# Nanobody variants against a CENP-V/GFA domain-containing protein

The target is a CENP-V/GFA domain-containing protein from Gammaproteobacteria.

Target sequence: MHQGRCLCGGVTISTTEPVRDVTACHCGMCQTWGGGPLMAVECKGAAIAIDGEENIVRWQSSAWAERAFCRVCGTHLFYRLRDSDIYEIPAGFFSDEANKRLVSQIYIDNKPGYYSFAEQTPMLTEQDIIALYSSKT

Starting nanobody, numbered sequentially along the chain: ELQLVESGGGLVQAGGSLTVSCAASGFTISSAYMGWSRQAPGKERELVAYIGSGGSTSYEDTVKGRFTISRDNAKNTLYLQMNSLKPEDTAMYYCARGLPFSDRLAYWGQGTQVTVSG

Computed backbone of the complex, before any changes:
């Protein structure tokens, strides 16, 4: 059981899944939303429990996804793919978890030129993501 | 090379029906996030219908009940059935692919013109 909380404590999210693998998303929406790449851990909706729902603002950022933050402190809570019920939770939300590591980067072809990560990871382009999420035969 | 090719547009009288189609190549549409956008002269392009990877659909309020998005996985083709057409539906219609995690639409084809008279 792993628990994170927003800065004011008004929202907590708990998961039974390991909080370890961090993916960086370099897309333009993530850059605008948080001022840099979204550094997230992926959790299945069935494996999480959310407390403090009254403090959550949800914004439908596209026809297939929503972004959420705490209305009191502004802490970003998640990006959620509605069809697959997958939550991408900022890694720092689980601030007490010491064993997180950057394991992959997505939309690397959208990354601004002013930073690079030292970690050697798989780096997926927009084309790679399209292929990954379009092949189901 | 990824391609989206729209077709089936034309001139139709108000109250009429038309189906536009989008043939996709270079990727499989069966579990993609697909949509139809339209752009009227002098206006922004707007998403009017989408179909998610699990098959769920959503529609812009002004077309809900009149438009139906669907796909034929065997033909790798996306459709928009448009009924009860109004002059304000006049626009260039574009097939689009949603990009998971980025919330953007990508891979616009040439579009197909739908003109509703009367």
């Amino acid at each position: 059981m792993h628990q994170g909380r927003c800065l004011c404590g008004g929202v907590t999210i708990s998961t039974t899944e390991p909080v370890r693998d961090v993916t960086a998303c370099h897309c333009g929406m993530c850059q605008t939303w948080g001022g840099g790449p979204l550094m997230a851990v992926e959790c299945k909706g069935a494996a999480i429990a959310i407390d403090g729902e009254e403090n959550i603002v949800r914004w439908q950022s596209s026809a297939w996804a929503e972004r959420a933050f705490c209305r009191v402190c502004g802490t970003h809570l998640f990006y959620r793919l509605r069809d697959s019920d997958i939550y991408e939770i900022p890694a720092g939300f689980f601030s007490d978890e010491a064993n997180k590591r950057l394991v992959s980067q997505i939309y690397i072809d959208n990354k601004p030129g002013y930073y690079s990560f030292a970690e050697q990871t798989p780096m997926l382009t927009e084309q790679d993501i399209i292929a990954l999420y379009s092949s189901k035969t | 090379e990824l391609q989206l090719v729209e077709s089936g547009g034309g001139l139709v009288q108000a109250g009429g029906s038309l189906t536009v189609s989008c043939a996709a190549s270079g990727f499989t549409i069966s579990s993609a996030y697909m949509g139809w956008s339209r752009q009227a002269p002098g206006k922004e392009r707007e998403l009017v219908a989408y179909i998610g990877s699990g098959g769920s659909t959503s529609y812009e309020d002004t077309v809900k009940g009149r438009f139906t998005i669907s796909r034929d996985n065997a033909k790798n083709t996306l459709y928009l059935q448009m009924n009860s057409l109004k002059p304000e539906d006049t626009a260039m219609y574009y097939c689009a692919r949603g990009l998971p995690f980025s919330d953007r639409l990508a891979y616009w084809g040439q579009g197909t013109q739908v003109t509703v008279s009367g």

All structures and binding effects here are computed predictions, and it would take experiments to confirm them.

## Trial 1: T28A

T28A is predicted to leave binding about the same. In the binder's CDR1, T28 only grazes target S134, and the alanine lies just as loosely near S134, S135 and T137. The threonine hydroxyl seems to contribute little at this edge of the interface. The starting design remains the parent sequence, the best so far and the one that receives the next mutation.

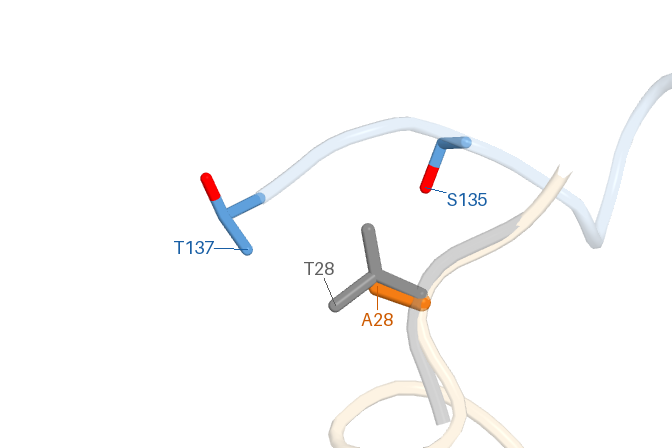
T28A near target S135 and T137, with the old binder overlaid on the new pose, the old side chain in gray, the new one in orange and target residues in blue. The close-ups each come from a single predicted structure, whose polar contacts are dashed; only those that persist from model to model count as bonds in the text.

## Trial 2: G98F

G98F, in CDR3, is predicted to diminish binding and is set aside. The glycine makes only glancing contact with target W64, and the phenylalanine variant cannot be placed reliably on the target. There may be no room for a ring here, or the loop may need a backbone conformation that glycine adopts more easily.

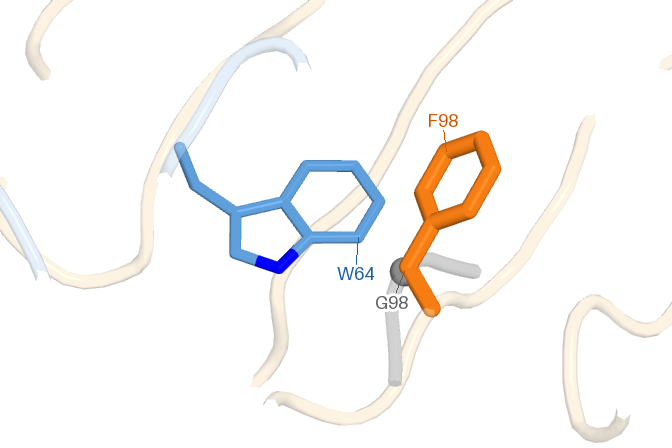
G98F beside target W64, with the variant superimposed on the parent's pose.

## Trial 3: Y33I

Predicted binding holds steady with Y33I. This CDR1 tyrosine rests against target W64, and isoleucine keeps that contact, which suggests that an aliphatic surface serves about as well as a ring. The parent sequence keeps Y33.

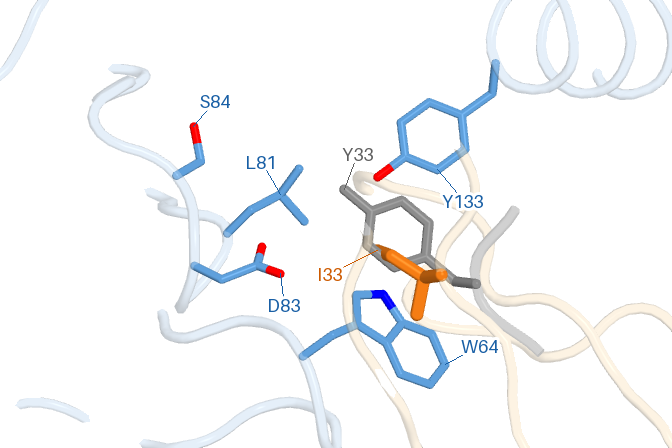
Y33I among target W64, L81, D83, S84 and Y133.

## Trial 4: D103T

The CDR3 mutation D103T is predicted to diminish binding. The aspartate lies against target M29, hydrogen-bonds to S61, S62 and Y79, and forms a salt bridge with R67. The threonine variant has no dependable modelled complex, but a neutral, branched side chain cannot make that salt bridge and probably cannot reach the same partners. D103 stays.

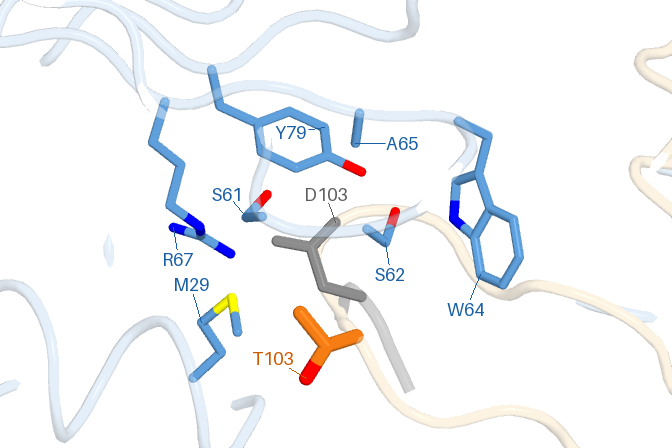
D103T with target M29, S61, S62, W64, A65, R67 and Y79.

## Trial 5: L105W

L105W is predicted to boost binding, and it enters the parent sequence. Both side chains at this CDR3 position contact target W64, but the indole offers a broader, flatter face, which plausibly suits another tryptophan better than leucine does.

Elsewhere, binder F27 picks up target I130, binder Y33 reaches target A63, and binder S53 now hydrogen-bonds to target D83 through its side chain instead of its backbone. These adjustments may contribute too.

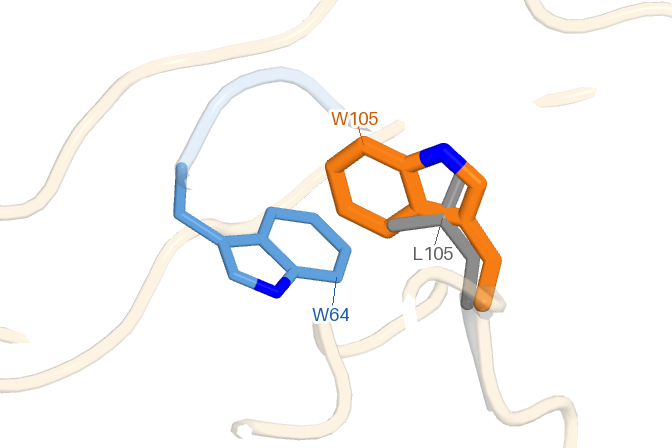
L105W next to target W64.

## Trial 6: D103W

D103W is predicted to diminish binding sharply. It removes the carboxylate that links CDR3 to target S61, S62, R67 and Y79, and no convincing bound arrangement emerges. A bulky, uncharged indole probably crowds this polar site while leaving its hydrogen-bond donors unsatisfied. The parent sequence is unchanged.

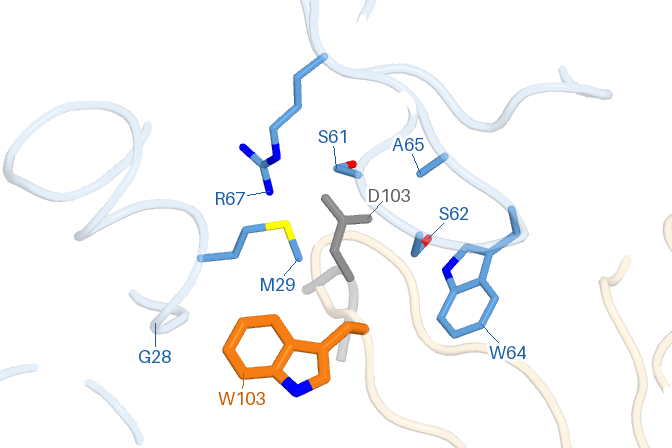
D103W amid target G28, M29, S61, S62, W64, A65 and R67.

## Trial 7: S102N

S102N makes no appreciable difference to predicted binding. Like serine, asparagine at this CDR3 position sits against target C27 and Y107, and nearby, binder P100 picks up a contact with target L81. The larger amide fits but finds no hydrogen bond to the target, so it appears to offer nothing over the hydroxyl. It is not carried forward.

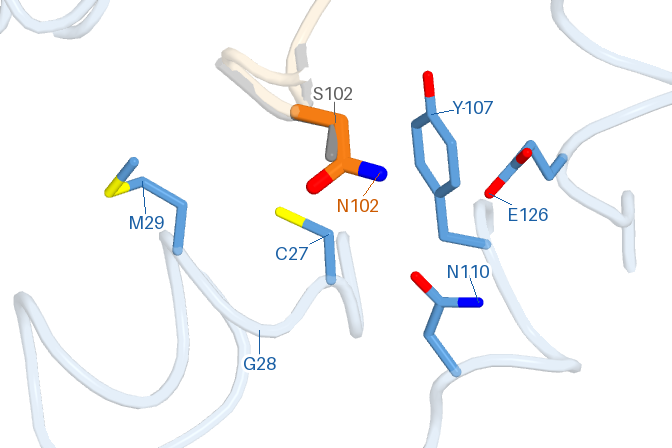
S102N with target C27, G28, M29, Y107, N110 and E126.

## Trial 8: Y50A

Trimming CDR2 with Y50A is predicted to diminish binding greatly, so Y50 is retained. In the parent, the ring leans on target A63, while the alanine variant's position on the target is uncertain. That modest contact hardly explains so large an effect. The tyrosine may also support the binder's neighbouring loops, though the contacts do not establish this.

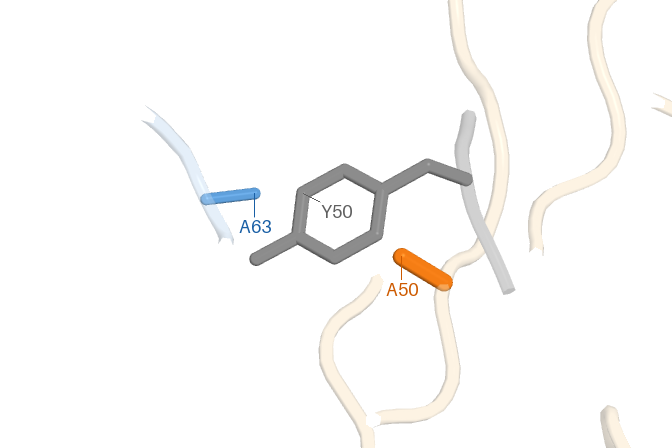
Y50A opposite target A63.

## Trial 9: F101P

F101P is predicted to diminish binding severely. This CDR3 phenylalanine nestles among target Y79, L81, E88, I106 and Y133, and its backbone hydrogen-bonds to Y79. The proline variant yields no trustworthy complex. Proline would fill much less of this largely hydrophobic pocket, and it also restricts the backbone and removes its amide hydrogen. The trial cannot separate those effects. F101 stays in the parent sequence.

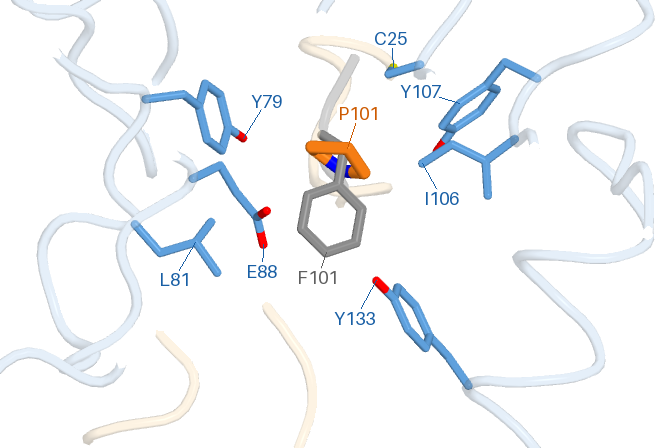
F101P surrounded by target C25, Y79, L81, E88, I106, Y107 and Y133.

## Trial 10: R97I

At the base of CDR3, R97I is predicted to boost binding. The arginine touches I130 on a target helix without making any salt bridge or hydrogen bond across the interface. Isoleucine keeps the same partner, so the likely advantage is a better chemical match, with hydrocarbon against hydrocarbon and no charge to accommodate. The parent sequence now carries R97I+L105W.

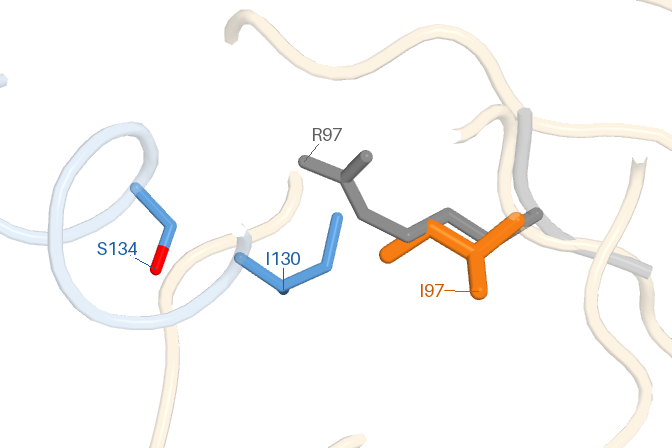
R97I alongside target I130 and S134.

## Trial 11: Y33V

With Y33V, binding is predicted to stay roughly level. In the current parent, binder Y33 contacts target W64 and also hydrogen-bonds to target D83. Valine keeps the W64 contact and gives up the bond, while binder P100 gains contact with target L81. The hydroxyl's bond therefore looks dispensable, but with no clear advantage the valine is not adopted.

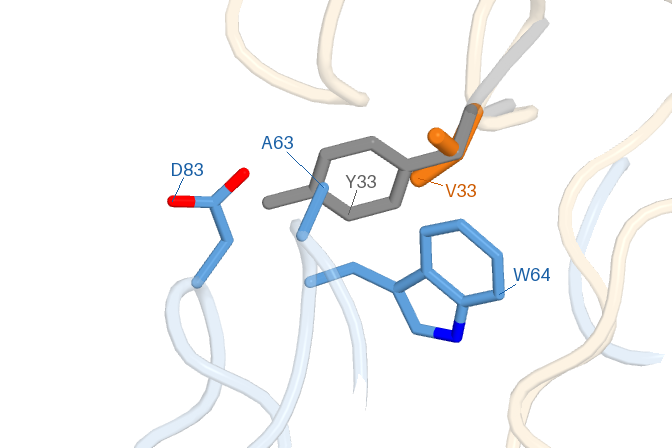
Y33V near target A63, W64 and D83.

## Trial 12: Y33I

Y33I, now on the R97I+L105W background, is again predicted to be neutral. Isoleucine stays against target W64 and loses the bond to D83. Binder S30 gains a hydrogen bond to the backbone of target S134, binder S31 meets that same residue, and binder F101 reaches target Y107. These added contacts bring no evident net benefit, and the parent sequence keeps its tyrosine.

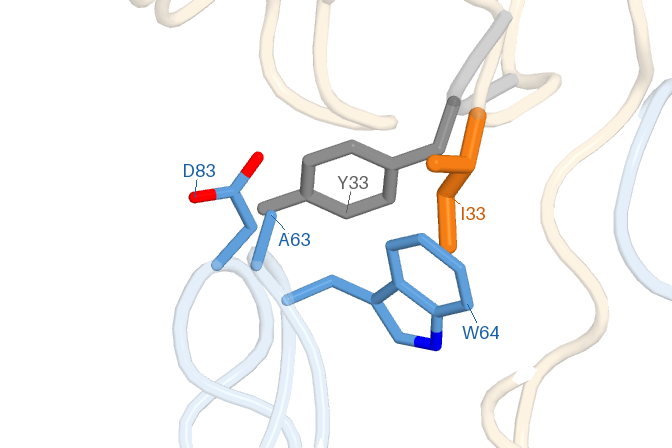
Y33I with target A63, W64 and D83.

## Trial 13: D103K

The charge reversal D103K is predicted to diminish binding steeply and is dropped. The variant cannot be positioned with any certainty, but lysine would bring a positive charge toward target R67 and could not accept the hydrogen bonds that aspartate takes from S61, S62 and Y79. Taken with threonine and tryptophan, this points to a need for a compact, negatively charged side chain.

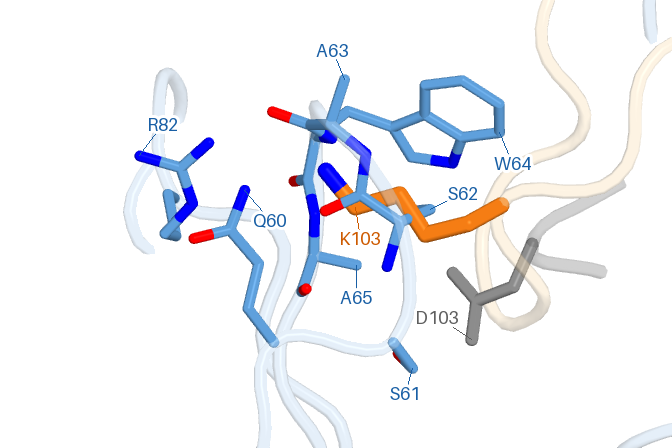
D103K superimposed on the parent's pose, with target Q60, S61, S62, A63, W64, A65 and R82.

## Trial 14: W105F

W105F is expected to leave binding essentially unchanged. Phenylalanine preserves the contact with target W64, and binder P100 gains one with target L81. Since phenylalanine roughly matches tryptophan, which outdoes leucine, an aromatic face seems to matter more than the indole itself. W105 remains in the parent sequence.

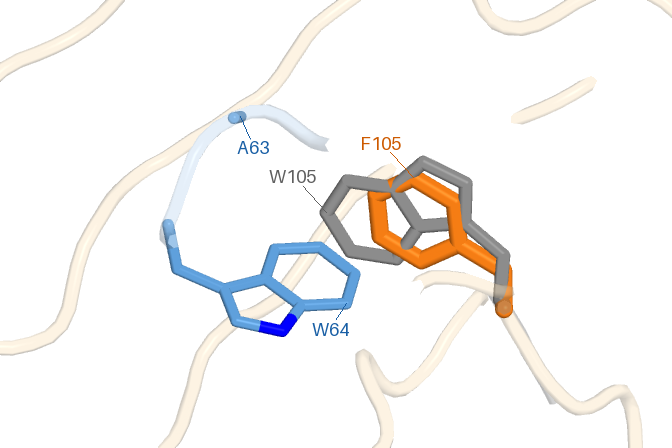
W105F beside target A63 and W64.

## Trial 15: S102A

S102A is predicted to boost binding and is kept. Alanine lies against target C27 and Y107, just as serine does, while binder S31 gains contact with target S134 and binder F101 with target Y107. Neither serine nor asparagine hydrogen-bonds to the target here, so a methyl group may provide the contact without the cost of stripping water from a polar group.

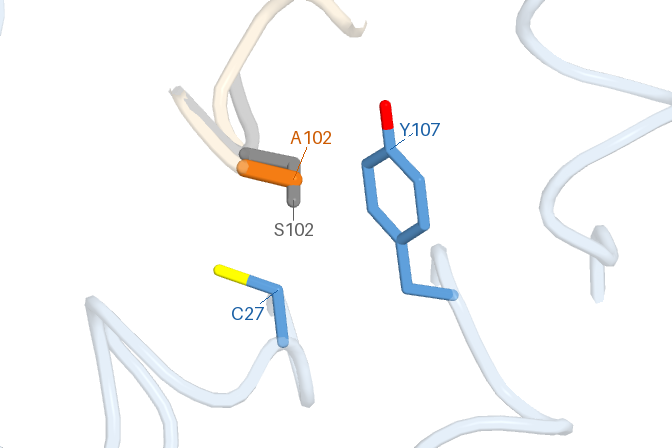
S102A against target C27 and Y107.

## The final design and what the target favors

The best design overall is R97I+S102A+L105W, which is predicted to bind far better than the start and has a confidently modelled interface.

Final sequence: ELQLVESGGGLVQAGGSLTVSCAASGFTISSAYMGWSRQAPGKERELVAYIGSGGSTSYEDTVKGRFTISRDNAKNTLYLQMNSLKPEDTAMYYCAIGLPFADRWAYWGQGTQVTVSG

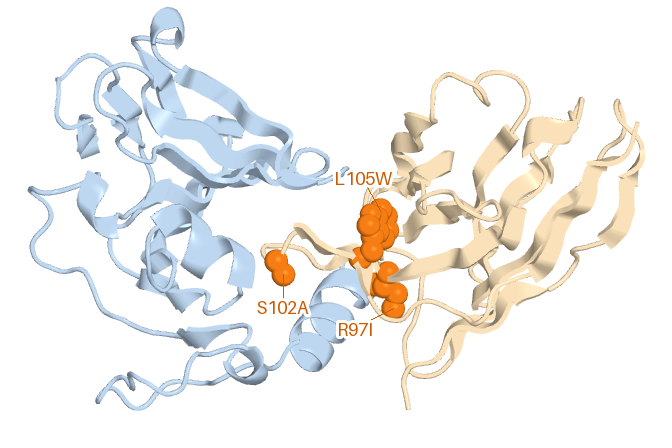
The whole final complex, with the target in pale blue, the binder in pale orange and the side chains of R97I+S102A+L105W as orange spheres.

The predictions favor an interface carried mainly by CDR3. Binder F101 fills the pocket lined by target Y79, L81, I106 and Y133, and binder D103 pairs with target R67 amid hydrogen bonds to S61, S62 and Y79. In CDR2, Y50 is also worth keeping, its ring lying against target A63 and W64 in the final model. Binder L99 and P100 contact the target's helical stretch from E126 to Y133, although no trial tests them.

Around that core, the preferred side chains are a hydrophobic one at binder position 97 facing target I130, a small nonpolar one at 102 against target C27 and Y107, and an aromatic one at 105 against target W64. Binder position 28 accepts threonine or alanine, and 33 accepts tyrosine, isoleucine or valine. The predictions argue against bulk at G98, proline at 101, cutting Y50 back to alanine, and exchanging the D103 carboxylate for a neutral or positive group.